# Nanobody variants against a bacterial TfoX N-terminal domain-containing protein

The site on this bacterial TfoX N-terminal domain-containing protein posed a problem of mixed chemistry. Along a helix and its neighboring loops, acidic side chains and lysines lay among leucine, valine and phenylalanine residues. A binder covering those nonpolar groups also had to accommodate nearby charges, which are costly to remove from water without a partner.

Target sequence: MEEQKALFEQIRAKLIEKEKLVTTGKMMSTEAIKYDGNVFAFISKNGNMVFKFGKNFDPEAQDFESIPFNPFKNKGPLAGWFEVSFSQQELWESLTLEALTVIKKNK

Starting nanobody (VHH) sequence: QLQLVESGGGLVQAGGSLRLSCTASGSTDSMGWFRQGPGKEREFVAVIHVDYDYAYYVDSVKGRFTISRDNAKNTLYLQMNSLKSEDTAVYYCAARQYSGGPIQLYWGKGTRVTVSS

All structures and binding outcomes here came from a predictive model, and none was measured experimentally. Residues are numbered sequentially along each chain, not by an antibody scheme. Each mutant was made from, and compared with, the best nanobody so far, called the template.

## CDR3 beside the target's loops

The nanobody mutation P102Y, in CDR3, was predicted to be neutral. Proline had only grazed target N56, whereas tyrosine rested against it. The closer contact brought no evident advantage, and the starting design remained the template.

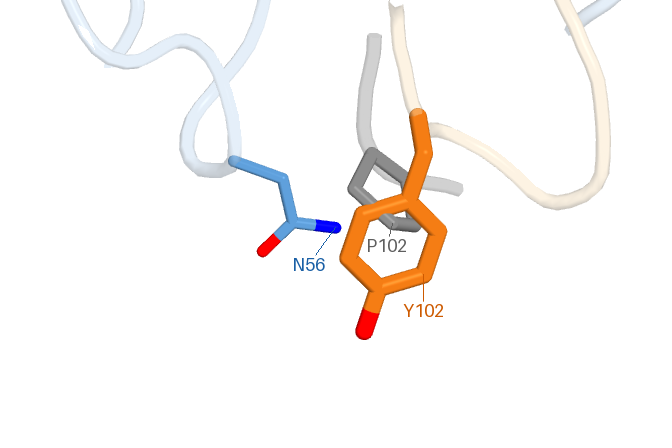
P102Y beside target N56, with the old side chain in gray, the new one in orange and target residues in blue. Here and below, any dashes link polar atoms that lie close in one sampled model; only those that persist from model to model count as bonds in the text.

P102A gave a large predicted gain and became the template. Alanine also settled against target N56, and contacts changed elsewhere. Binder Y98 left target E98 and T101 to lie against K105 and hydrogen-bond to N106, binder H49 added packing against target S94, and binder R96 lost its hydrogen bond to target Q62. Since tyrosine had also removed the proline ring without benefit, the loop may have needed both a freer backbone and a small side chain.

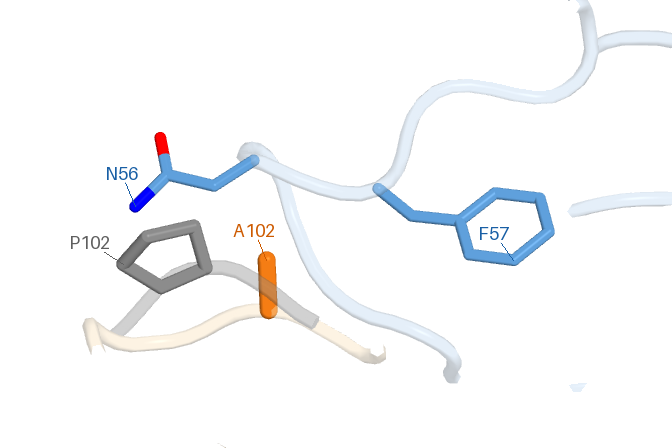
P102A with target N56 and F57.

With R96I, also in CDR3, the modelled interaction got much weaker. Arginine had formed salt bridges with target D63 and E98 while lying against F64 and E98. Isoleucine is short, branched and uncharged, so it probably left those acids without a partner. The mutant could not be placed reliably on the target.

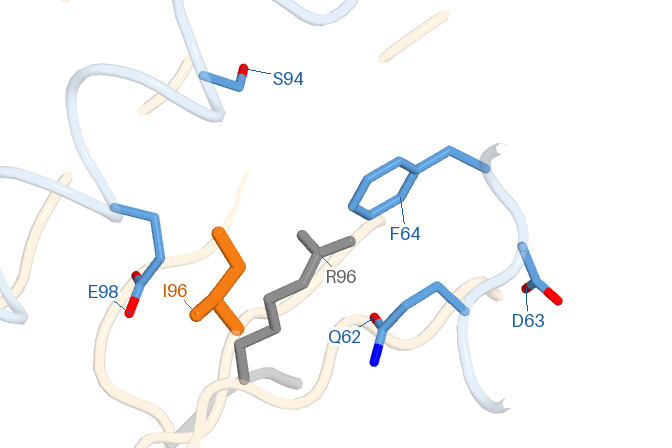
R96I with target Q62, D63, F64, S94 and E98.

R96F was strongly disfavored by the calculation. Phenylalanine touched target S94, L95 and E98 in a shifted pose, in which binder F34 moved from target D63 to E90 and L91, and binder H49 lost its hydrogen bond to target S94. Nonpolar bulk apparently could not replace the arginine's salt bridges.

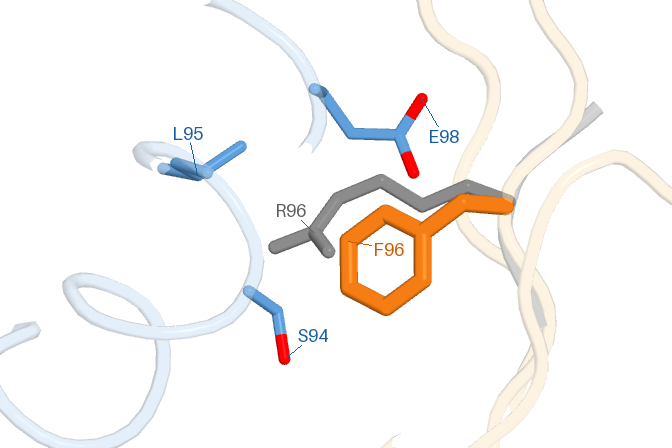
R96F with target S94, L95 and E98, the old binder laid onto the new pose.

## CDR1 and CDR2 along the C-terminal helix

D29N, in CDR1, left predicted binding about the same and was not carried forward. Both side chains lay against target T101, and a hydrogen bond to target K105 replaced the salt bridge. The backbone of binder G100 also gained a hydrogen bond to target N56, and binder A102 reached target F57. A neutral polar partner seemed sufficient for the lysine, although these added contacts may have offset a cost.

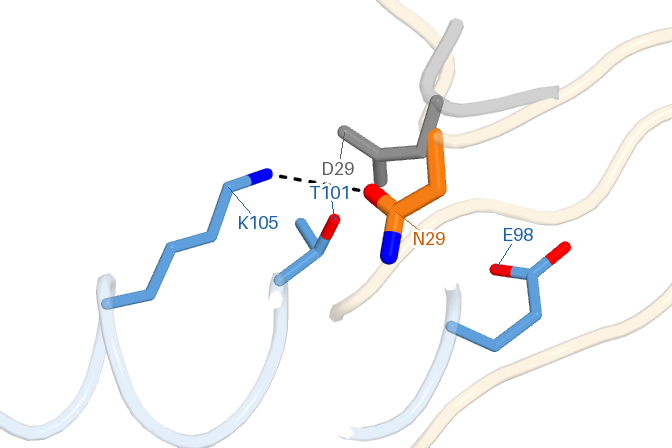
D29N with target E98, T101 and K105.

A large predicted loss followed H49G in CDR2. Histidine had hydrogen-bonded to target S94 and fitted against S94, L97 and E98, while the glycine mutant had no dependable pose. Removing the side chain probably sacrificed both polar and nonpolar contact, and may also have loosened the loop.

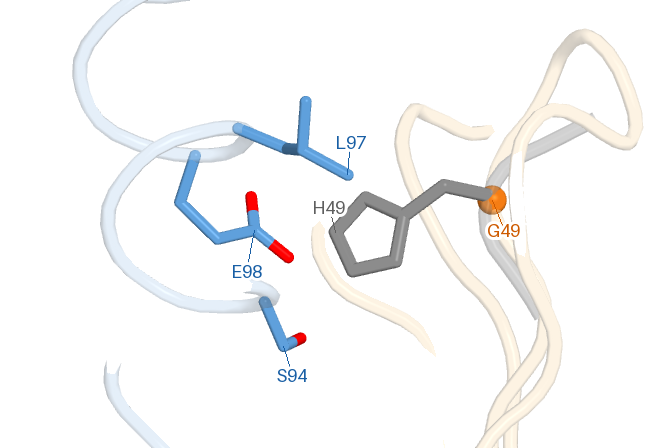
H49G with target S94, L97 and E98, the mutant laid onto the template's pose.

The CDR1 mutant S30K was predicted to bind worse. Serine had hydrogen-bonded to target E98, whereas lysine made a salt bridge with it and a hydrogen bond to target S94. However, binder H49 lost contact with target E98, as did binder Y52 with target E19. The longer side chain may have disturbed its neighbors by more than the new ion pair repaid.

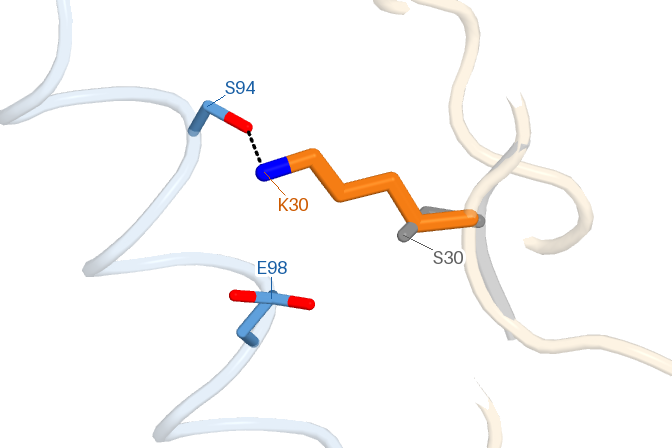
S30K with target S94 and E98.

## The nonpolar patches and their charged borders

I103W, in CDR3, was predicted to be deleterious. Isoleucine had nestled among target F53, F57 and V102. Tryptophan kept F57 and V102 but exchanged F53 for the more polar E98 and T101, and binder R96 lost its packing against target E98. The indole was probably too large for this patch and crowded the arginine.

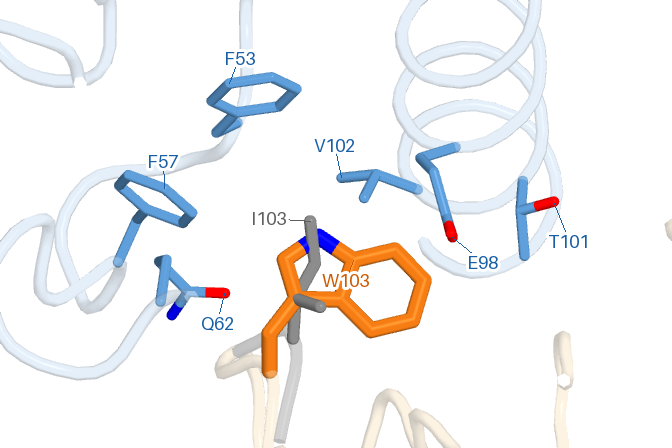
I103W with target F53, F57, Q62, E98, T101 and V102.

Y52Q, in CDR2, made the modelled interaction far weaker. Tyrosine had covered target E19, L97 and L100 and hydrogen-bonded to T101. No trustworthy pose emerged with glutamine, which can form hydrogen bonds but presumably lacked the broad surface needed against the leucines.

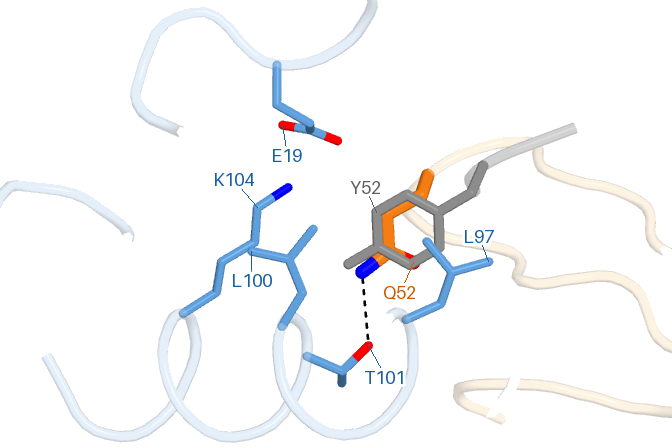
Y52Q with target E19, L97, L100, T101 and K104.

The calculation heavily disfavored R96Q and gave it no reliable placement. Glutamine is polar and flexible, but cannot reproduce the arginine's salt bridges to target D63 and E98. Together with the isoleucine and phenylalanine mutants, this suggested a need for positive charge on a long side chain.

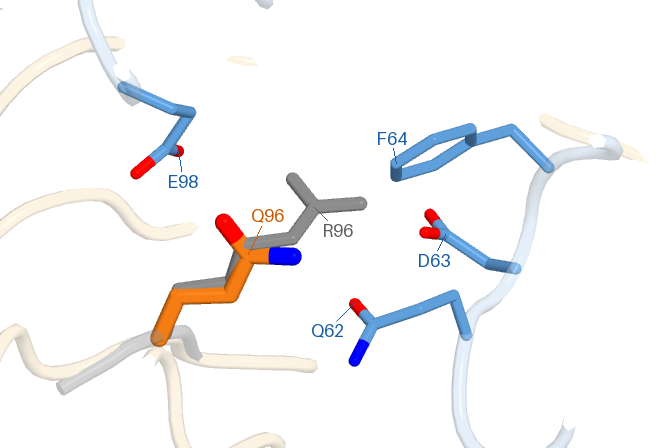
R96Q with target Q62, D63, F64 and E98, the mutant laid onto the template's pose.

I103Y produced a large predicted loss. Isoleucine's fit among target F53, F57 and V102 gave way to an uncertain pose. A rigid ring tipped with a hydroxyl may have suited this nonpolar patch even less than tryptophan did, though there were no dependable contacts to confirm that.

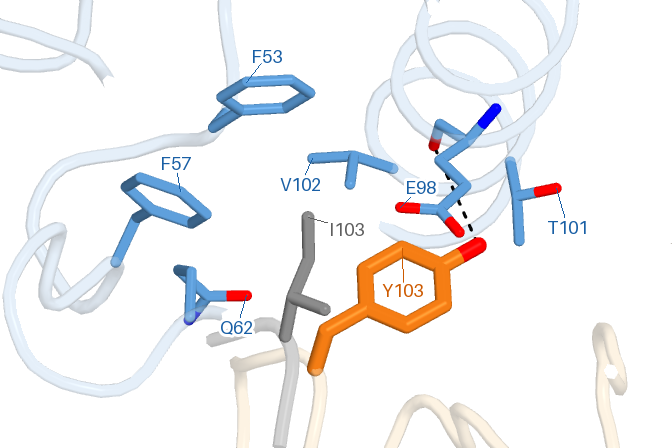
I103Y with target F53, F57, Q62, E98, T101 and V102.

With Y98D in CDR3, the nanobody was predicted to bind far worse. Tyrosine had lain across target V102 and K105 and hydrogen-bonded to N106, and the mutant could not be positioned with confidence. Aspartate was probably too short to span that surface, and its charge may have been repelled by target E98.

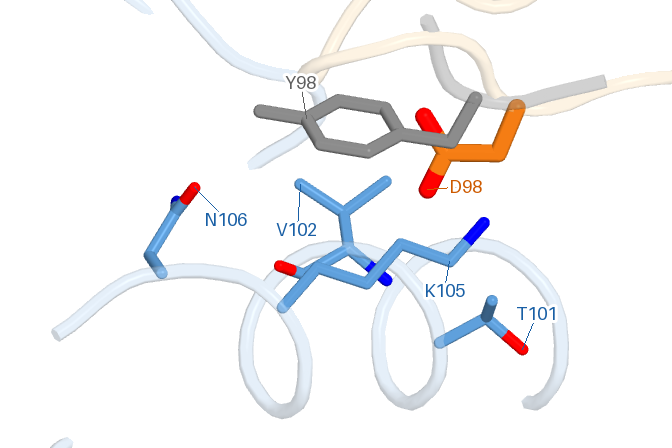
Y98D with target T101, V102, K105 and N106.

## CDR2 between the helices, and CDR3 at the phenylalanines

Y52N was predicted to be strongly deleterious. As with glutamine, no credible pose replaced the one in which tyrosine met target E19, L97, L100 and T101. The agreement between the two amides suggested that hydrogen-bonding ability was insufficient without the ring's size and reach.

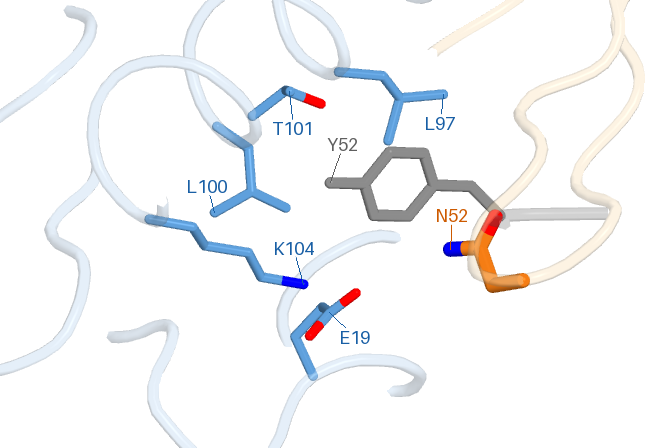
Y52N with target E19, L97, L100, T101 and K104.

The modelled interaction got weaker with Y54W. In the template, this CDR2 tyrosine lay along target E93, S94 and L97. Tryptophan kept L97 but turned toward K14, L15 and K18 on the target's N-terminal helix. Binder Y52 switched its hydrogen bond from target T101 to E19, and binder Y56 lost target E90. The new contacts, including one between binder F44 and target L91, apparently did not make up for those surrendered.

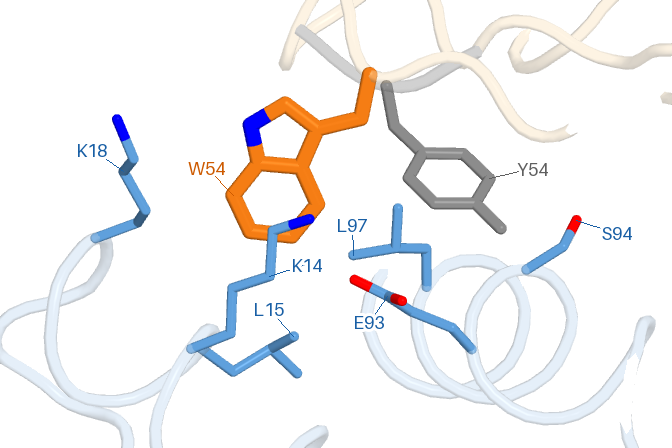
Y54W with target K14, L15, K18, E93, S94 and L97.

A55T was predicted to be beneficial and joined P102A in the template. Neither alanine nor threonine made a persistent contact with the target, so the contacts did not explain the gain. One possibility is that the β-branched threonine steadied the strand carrying binder Y54 and Y56.

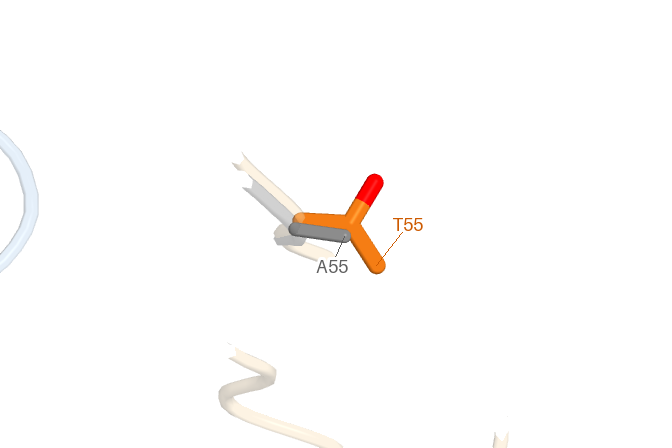
A55T, with no target residue near enough to be drawn.

I103L brought neither a clear predicted gain nor a loss, and the template kept isoleucine. Leucine preserved the contacts with target F53, F57 and V102 and added E98, while binder R96 regained its hydrogen bond to target Q62. Unlike the aromatic replacements, an aliphatic side chain of equal size seemed to fit about as well.

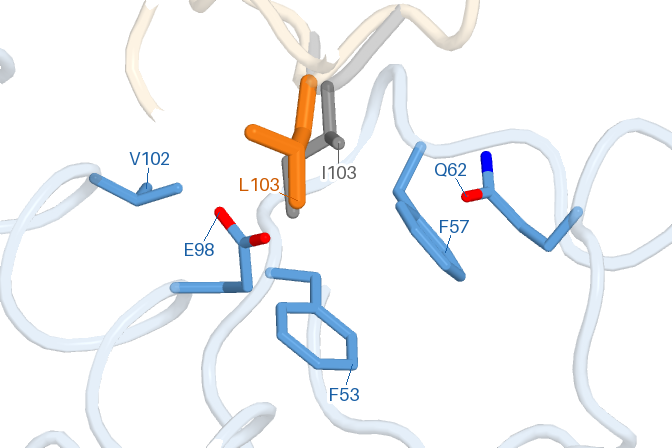
I103L with target F53, F57, Q62, E98 and V102.

## The whole interface

The best design overall carried P102A and A55T. It was predicted to bind far better than the starting nanobody, and its interface was modelled with confidence.

Final sequence: QLQLVESGGGLVQAGGSLRLSCTASGSTDSMGWFRQGPGKEREFVAVIHVDYDYTYYVDSVKGRFTISRDNAKNTLYLQMNSLKSEDTAVYYCAARQYSGGAIQLYWGKGTRVTVSS

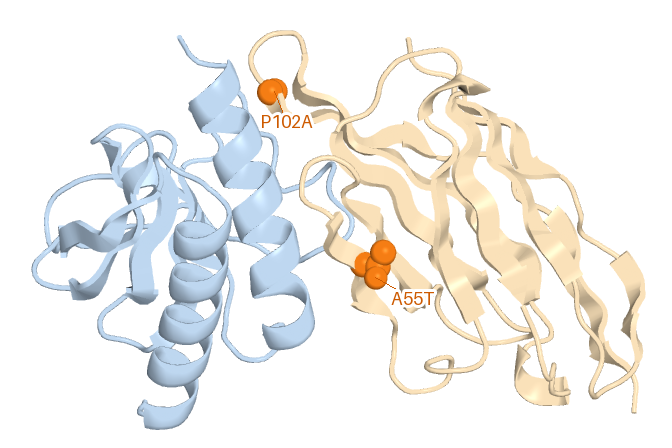
The final complex, with the target in pale blue, the binder in pale orange and the side chains from A55T and P102A as orange spheres.

The predictions favored an interface carried by binder H49, Y52, R96, Y98 and I103. At 96, they favored a long, positive side chain pairing with target D63 and E98. Along the C-terminal helix, they favored rings that also hydrogen-bond: histidine at 49 against target S94 and L97, tyrosine at 52 against target L97, L100 and T101, and tyrosine at 98 against target V102, K105 and N106. At 103, isoleucine or leucine suited the patch of target F53, F57 and V102.

Around that core, the calculation preferred alanine at binder position 102 and threonine at 55, and accepted aspartate or asparagine at 29. It disfavored neutral replacements at 96, loss of the rings at 49, 52 or 98, and aromatics at 103. It also disfavored lysine at 30 and tryptophan at 54, larger side chains whose new contacts came at the expense of existing ones.